Q: A phenylalanine on one of the target's loops meets two different helices of the starting design, an 87-residue minibinder. The target is a DUF669 domain-containing protein from Flavobacteriales.

Target sequence: MSELEKKQPNQLQAFDLMGDLPNLSEAKVIPADLTSEYWTPTQSGEFKLCFFQEIKNSTYTDEQTGETIELPCVVMIEQTSAGDLKTIRNGSKRLVASLEDALNTGKIIQGAPLKIEYLGKQKNATNAFQSDRWSVKPLYVG

Starting binder: SALREIRIIRFYVEIAEQFSDPGDRFEIAQMGLRAAAKRGLTLEDVEAAAAEGLIDDPEELQLLERLAENPDDEEVIDELGKLYAEQ

Predicted starting complex, target first:
């Protein structure tokens, strides 16, 4: 188990309660939270070092009307400077599009290490608003 | 029901509020406006919603009335999208 790549990306370890159990008081909380937090950058230059996980559709349903919308978002596991792991997501259309293209062209796969940097807002050519701009760079671990 | 299309707009606007990018909010809000218009938003629905306090911004009310009168009014959809994206 410790040296083999896991096929269960988001599951905690599972033990047979009738078998030998590890001492959980000595266990380290390393895995990201089972829930994800939305990453909302606040300043140009803010970045995260993360492992790409997937592009997942979030489905929203209004129970009163039955109206349903699906919006894609990027799910990633951030590694903080302290070495902690957090599951984060971001649904920015420009970020999602960049990662979809990278995934579809084979430039990244699940688990790929990335530096994702927020570059601030730039004016759109087609409307009066600004859009978030991103830099997405694969990392090399030697 | 009489307020179904207004609730559809509110649903999309509430989803849009989860996005920090105002261009993303603009696009999602417009999806809701187009969905409501396609499903038959009426002037009567808009006025009923206003009477119940669901629409208390005079600019929003005027624009929704115009959308109900002309579901394909791209200028109104653009202006409403801007209004919702800035909230």
């Amino acid at each position: 188990m410790s040296e083999l790549e896991k096929k269960q990306p988001n599951q905690l370890q599972a033990f047979d309660l009738m078998g030998d159990l590890p001492n959980l008081s000595e266990a380290k909380v390393i895995p990201a939270d089972l829930t994800s937090e939305y990453w909302t950058p606040t300043q140009s230059g803010e970045f995260k070092l993360c492992f790409f996980q997937e592009i997942k559709n979030s489905t929203y349903t209004d129970e009163q009307t039955g109206e349903t919308i699906e919006l894609p978002c990027v799910v990633m596991i951030e590694q903080t400077s302290a070495g902690d792991l957090k599951t984060i997501r971001n649904g920015s259309k420009r970020l999602v599009a960049s990662l979809e293209d990278a995934l579809n062209t084979g430039k990244i796969i699940q688990g790929a290490p990335l530096k994702i940097e927020y570059l601030g807002k730039q004016k759109n050519a087609t409307n009066a608003f600004q859009s978030d701009r991103w830099s997405v760079k694969p990392l090399y671990v030697g | 029901s009489a307020l179904r299309e207004i609730r559809i707009i509110r649903f999309y606007v509430e989803i849009a509020e989860q996005f920090s990018d105002p261009g993303d909010r603009f696009e999602i809000a417009q999806m809701g406006l187009r969905a409501a218009a396609k499903r038959g938003l009426t002037l009567e629905d808009v006025e009923a919603a206003a009477a119940e306090g669901l629409i208390d911004d005079p600019e929003e009310l005027q624009l929704l009335e115009r959308l109900a009168e002309n579901p394909d009014d791209e200028e109104v959809i653009d202006e409403l999208g801007k209004l919702y994206a800035e909230q």

What else makes up the site?

A: Besides that residue, Phe129, the target presents the strands and connecting loop from Tyr60 to Leu71, a patch around Lys93, and the polar Ser131 and Asp132. Every structure and outcome here is computed rather than measured, so scoring above or below refers to a predicted interface.

Q: How does I8K, in the binder's first helix, fare?

A: It scores below the starting design. Ile8 rests against the target's Thr65 and Glu67. Lysine could in principle pair with that glutamate, but the mutant has no reliable placement on the target, so the start remains the working design.

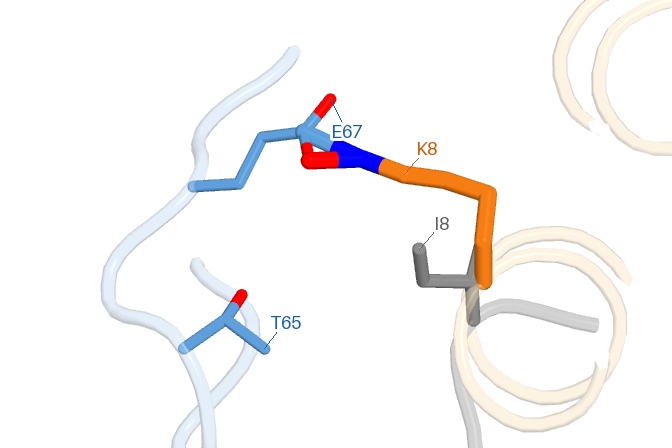
I8K beside target Thr65 and Glu67, with the old side chain gray, the new one orange and target residues blue. In every panel, a dashed line is a polar contact in that particular model; a bond that most other predictions lack is treated as absent in the text.

Q: What about F11R, a turn along the same helix?

A: This mutant scores far below the working design. Phe11 lies across the target's Tyr60, Thr61, Asp62, Glu67 and Ile69. Arginine leaves the binding mode uncertain, suggesting that this surface needs a flat, nonpolar ring more than a positive charge.

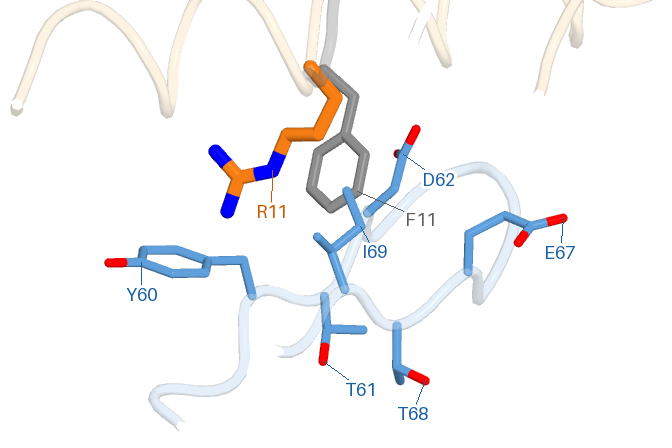
F11R with target residues including Tyr60, Asp62, Glu67 and Ile69.

Q: And F26M, in the second helix?

A: That scores above the working design and takes its place. Both the old phenylalanine and the new methionine lean on the target's Phe129. The partner is unchanged, so perhaps a flexible chain settles against that ring more comfortably than another rigid ring does.

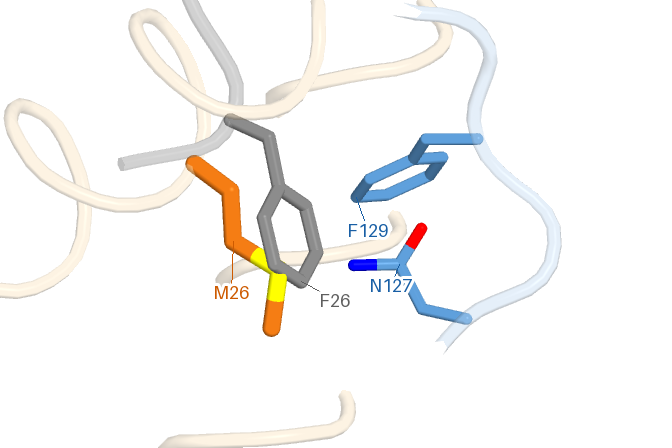
F26M beside target Asn127 and Phe129.

Q: What happens with D21R, in the loop after the first helix, plus A85Y in the fifth helix?

A: Together they score far below the working design. Asp21 touches the target's Ser131 and hydrogen-bonds to the backbone of its Asp132, while Ala85 meets target Phe129. Arginine might be expected to ease repulsion between the aspartates, but no dependable complex emerges. Both replacements add bulk, and either could be responsible.

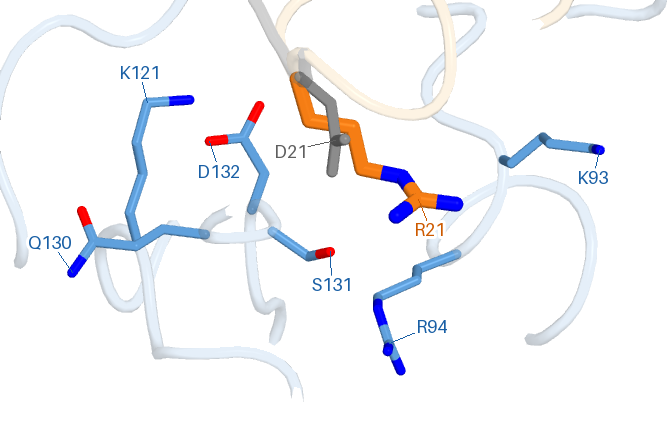
D21R laid onto the earlier design's pose, near target Lys121, Ser131 and Asp132.

Q: How does D24E, in the second helix, compare?

A: It scores far below the working design. Asp24 sits against the target's Lys93 and hydrogen-bonds to its backbone. Glutamate keeps the charge but adds a methylene, and the mutant's placement is uncertain. A backbone partner can move little, so reach may matter here.

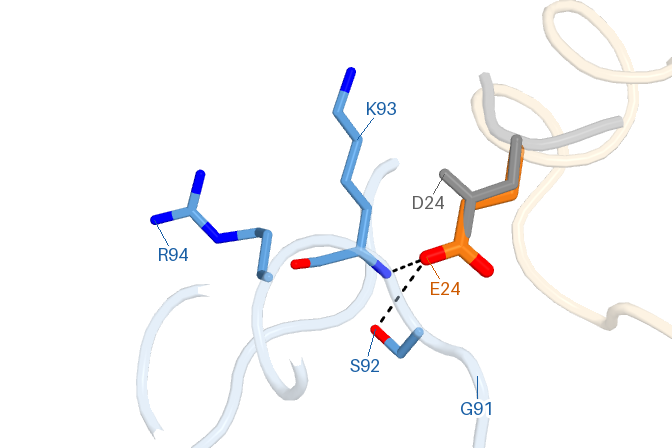
D24E with target Gly91, Ser92, Lys93 and Arg94.

Q: Back in the first helix, what does I8L do?

A: Leucine scores far below isoleucine. The packing against target Thr65 and Glu67 gives way to an unreliable model. Since these side chains are equally large and both nonpolar, the position of the branch probably matters.

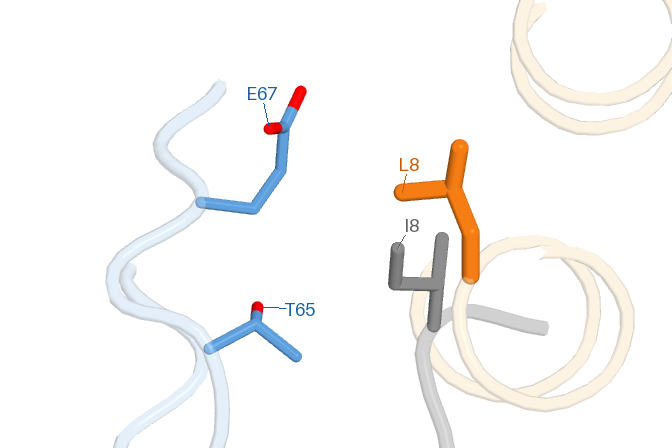
I8L beside target Thr65 and Glu67.

Q: Suppose Q18R in the first helix comes with R39K in the second?

A: The pair scores about level with the working design and is not kept. Gln18 only grazes the target's Tyr38 and Tyr60, and Arg18 grazes just Tyr60. Lys39 preserves the salt bridge that Arg39 makes to target Glu67, so either positive side chain seems able to serve.

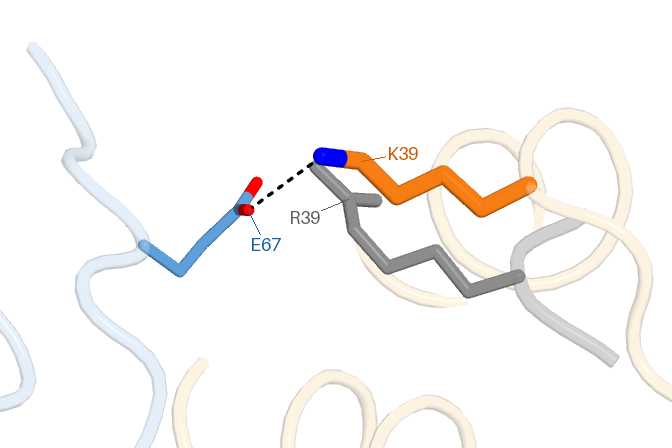
R39K beside target Glu67.

Q: What comes of F11Q?

A: It scores far below the working design, with no trustworthy position on the target. Glutamine is neutral, so arginine's charge is unlikely to be the whole problem at this position. Both mutations remove the broad ring that covers the target's Tyr60 and Ile69.

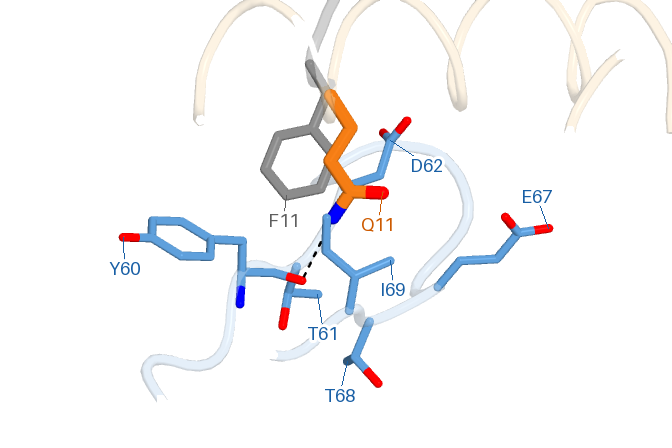
F11Q with target residues including Tyr60, Thr61, Glu67 and Ile69.

Q: And glutamine a turn earlier, I8Q?

A: That mutant also scores far below, and its contacts cannot be read with confidence. Charged, nonpolar and neutral polar replacements all trail Ile8, which suggests that its compact, beta-branched shape suits the surface of target Thr65 and Glu67.

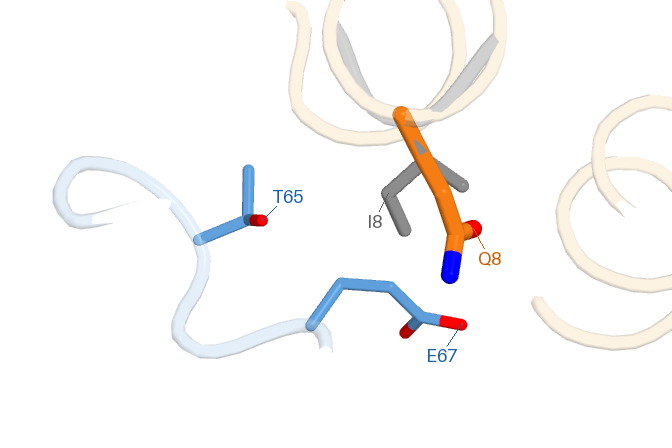
I8Q laid onto the earlier design's pose, beside target Thr65 and Glu67.

Q: Where does the loop mutation S20G land?

A: Far below the working design. Ser20 hydrogen-bonds to the target's Lys121 and Asp132, and its backbone also bonds to that lysine. Glycine removes the hydroxyl and may loosen the loop, either of which could explain why the prediction finds no convincing arrangement.

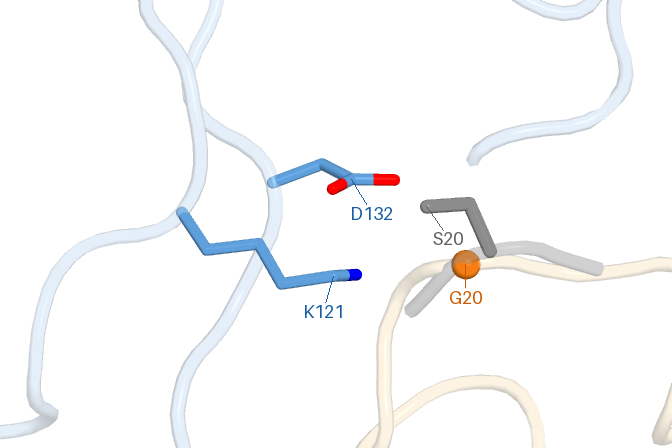
S20G beside target Lys121 and Asp132.

Q: What about its neighbor, with D21H?

A: Histidine scores far below aspartate and leaves the complex in doubt. Although Asp21 lies near the like charge of target Asp132, its small size and its hydrogen bond to that residue's backbone appear to outweigh the repulsion.

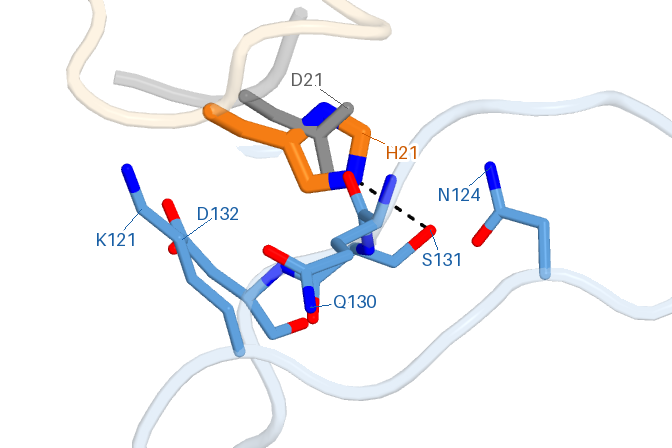
D21H with target residues including Lys121, Ser131 and Asp132.

Q: R4E reverses a charge early in the first helix. How does it score?

A: Above the working design, so it is carried forward with F26M. Arg4 touches the target's Thr65 and hydrogen-bonds to its backbone, whereas Glu4 keeps only the packing. The contacts do not explain the gain.

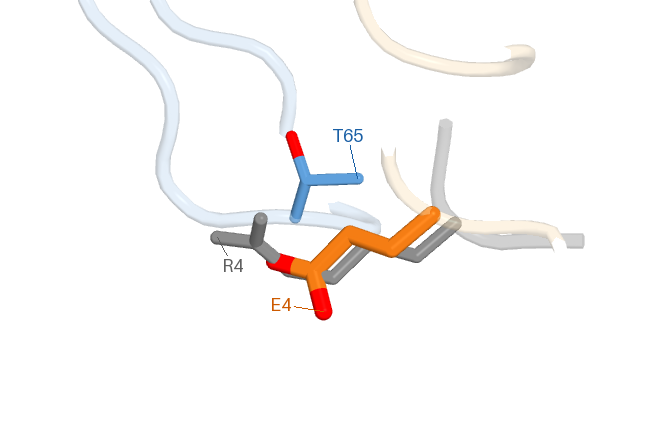
R4E beside target Thr65.

Q: What does M26Y do in the second helix?

A: The mutant scores below the working design. Tyr26 still meets the target's Phe129, but the binder's Ser20 loses a hydrogen bond to target Lys121. Methionine now leads both aromatic residues tried here, possibly because a stiff ring makes neighboring contacts harder to satisfy.

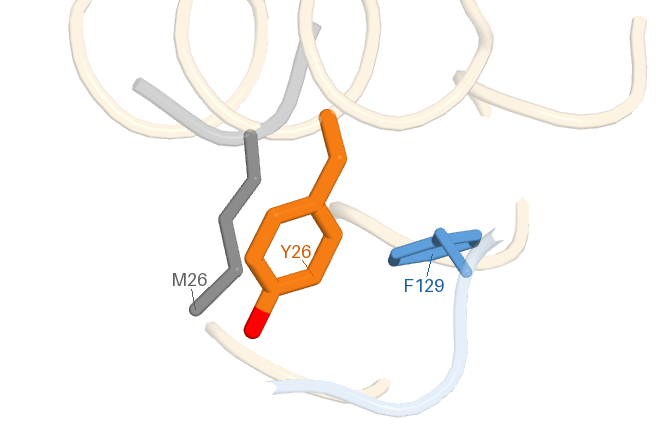
M26Y beside target Phe129.

Q: And lengthening two aspartates at once, with D21E and D24E?

A: That scores far below the working design. The glutamates keep the hydrogen bonds to the backbones of target Asp132 and Lys93, and add packing against its Asp132 and Ser92. Elsewhere, binder Arg7 gains a bond to target Gln64, and binder Gln18 reaches target Tyr38 and Thr40.

However, the binder's Ser20 loses a bond to target Lys121, and its Pro22 and Ala85 come away from target Gln130 and Phe129. The longer chains may shift the binder off that end of the site. D24E scores poorly alone, so the share due to D21E is unclear.

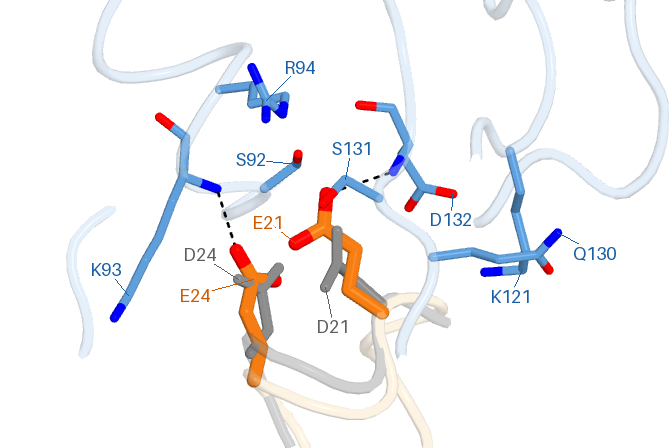
D21E and D24E with target residues including Ser92, Lys93, Ser131 and Asp132.

Q: How about I28F in the second helix with E86D in the fifth?

A: This pair scores far below the working design and yields no credible complex. Ile28 nestles against the target's Leu71, while Glu86 by now only brushes target Phe129. Crowding by the larger ring is plausible, but neither mutation is tested alone.

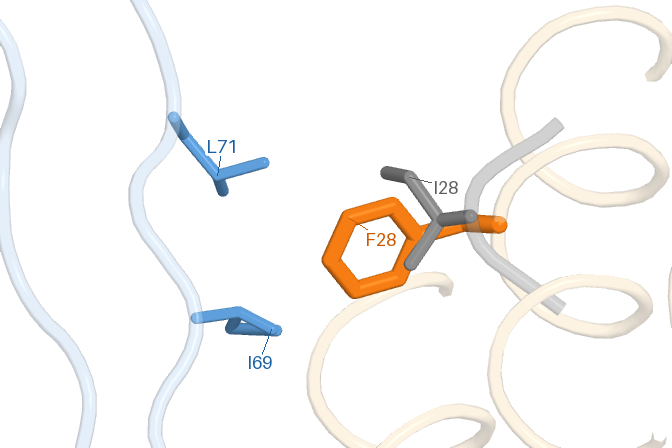
I28F beside target Ile69 and Leu71.

Q: What does S20G give now that the binder carries Glu4?

A: Again it scores far below the working design. This time the contacts are readable: Gly20 hardly reaches the target's Lys121 and Asp132, and the serine's hydrogen bonds are gone. A bond gained between binder Arg7 and target Gln64 apparently cannot compensate.

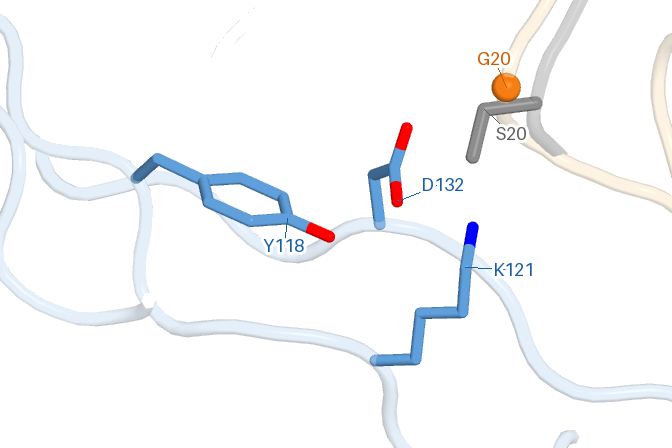
S20G with target Tyr118, Lys121 and Asp132.

Q: What about I15V in the first helix together with G23A in the second?

A: The mutant scores above the working design, and both mutations are kept. Ile15 contacts the target's Tyr60, and the smaller Val15 meets its Ile69 as well. Gly23 skims target Phe129, and Ala23 also skims target Ser131. Binder Asp21 gains a hydrogen bond to that serine, while binder Met31 leaves target Ile69. Valine may allow closer seating and alanine may steady its helix, but their contributions cannot be separated.

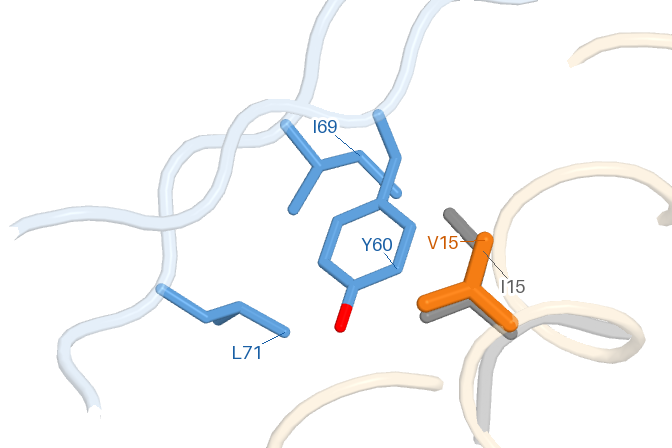
I15V with target Tyr60, Ile69 and Leu71.

Q: How does F11R fare on this working design?

A: It scores far below, as before. Phe11 still spans the target's Tyr60, Thr61, Asp62, Glu67 and Ile69, and arginine again leaves the placement unresolved. The gains elsewhere do not seem to make the ring dispensable.

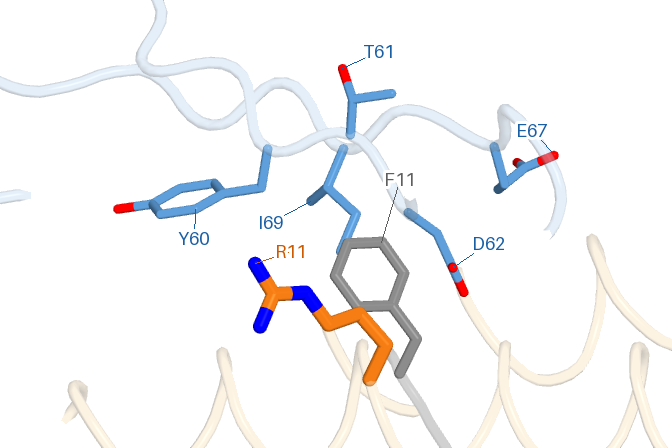
F11R with target Tyr60, Thr61, Asp62, Glu67 and Ile69.

Q: And E4L combined with the loop mutation I55D?

A: They score far below the working design. Leu4 touches the target's Thr65 just as Glu4 does, and binder position 55 has no consistent target contact with either side chain. The contacts leave this drop unexplained. Asp55 might disturb the binder's own fold, though Leu4 cannot be ruled out.

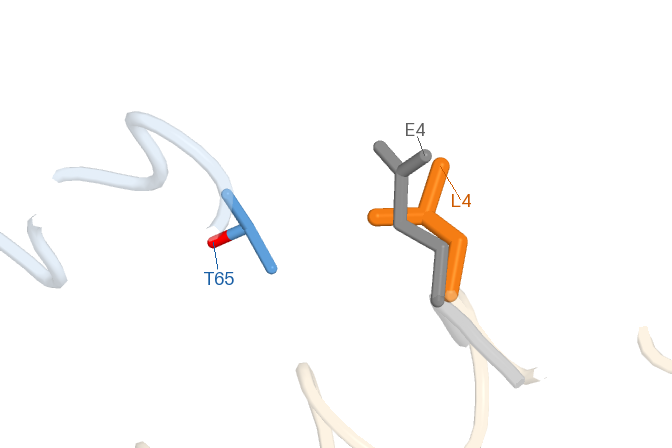
E4L beside target Thr65.

Q: Which design comes out best overall?

A: The one carrying R4E, I15V, G23A and F26M. It scores far above the start, and its interface is predicted with confidence.

Its sequence: SALEEIRIIRFYVEVAEQFSDPADRMEIAQMGLRAAAKRGLTLEDVEAAAAEGLIDDPEELQLLERLAENPDDEEVIDELGKLYAEQ

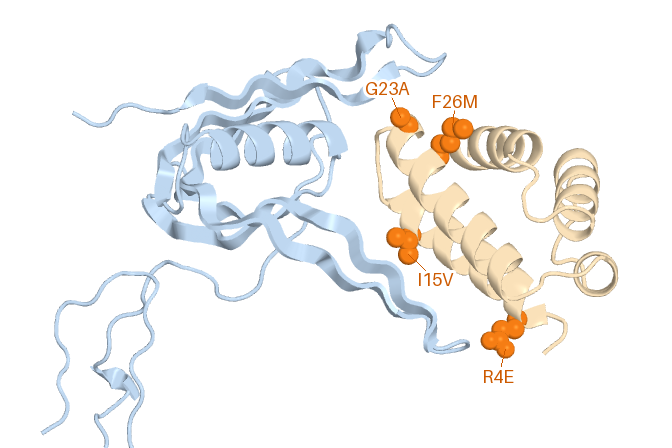
The final complex, with the target pale blue, the binder pale orange and side chains that differ from the start as orange spheres.

Q: What does this target want from a binder?

A: The predictions favor a closely fitted nonpolar face against the target's Tyr60 to Leu71 stretch. On the binder, that means beta-branched Ile8 and aromatic Phe11, supported by Val15, Phe19, Ile28 and Met31. Target Glu67 takes a hydrogen bond from binder Tyr12 and a salt bridge from a positive residue at position 39.

They also favor short polar side chains at binder Ser20, Asp21 and Asp24, which bond to the target's Lys121, Ser131, Asp132 and Lys93, often through its backbone. Methionine is preferred to the aromatic rings tried at binder position 26, against target Phe129, and glutamate to arginine at position 4.

The changes to avoid are polar replacements for the binder's Phe11, reshaping its Ile8, removing its Ser20 hydroxyl and enlarging its Asp21 or Asp24. Even swaps as conservative as I8L and D24E are predicted to cost a great deal.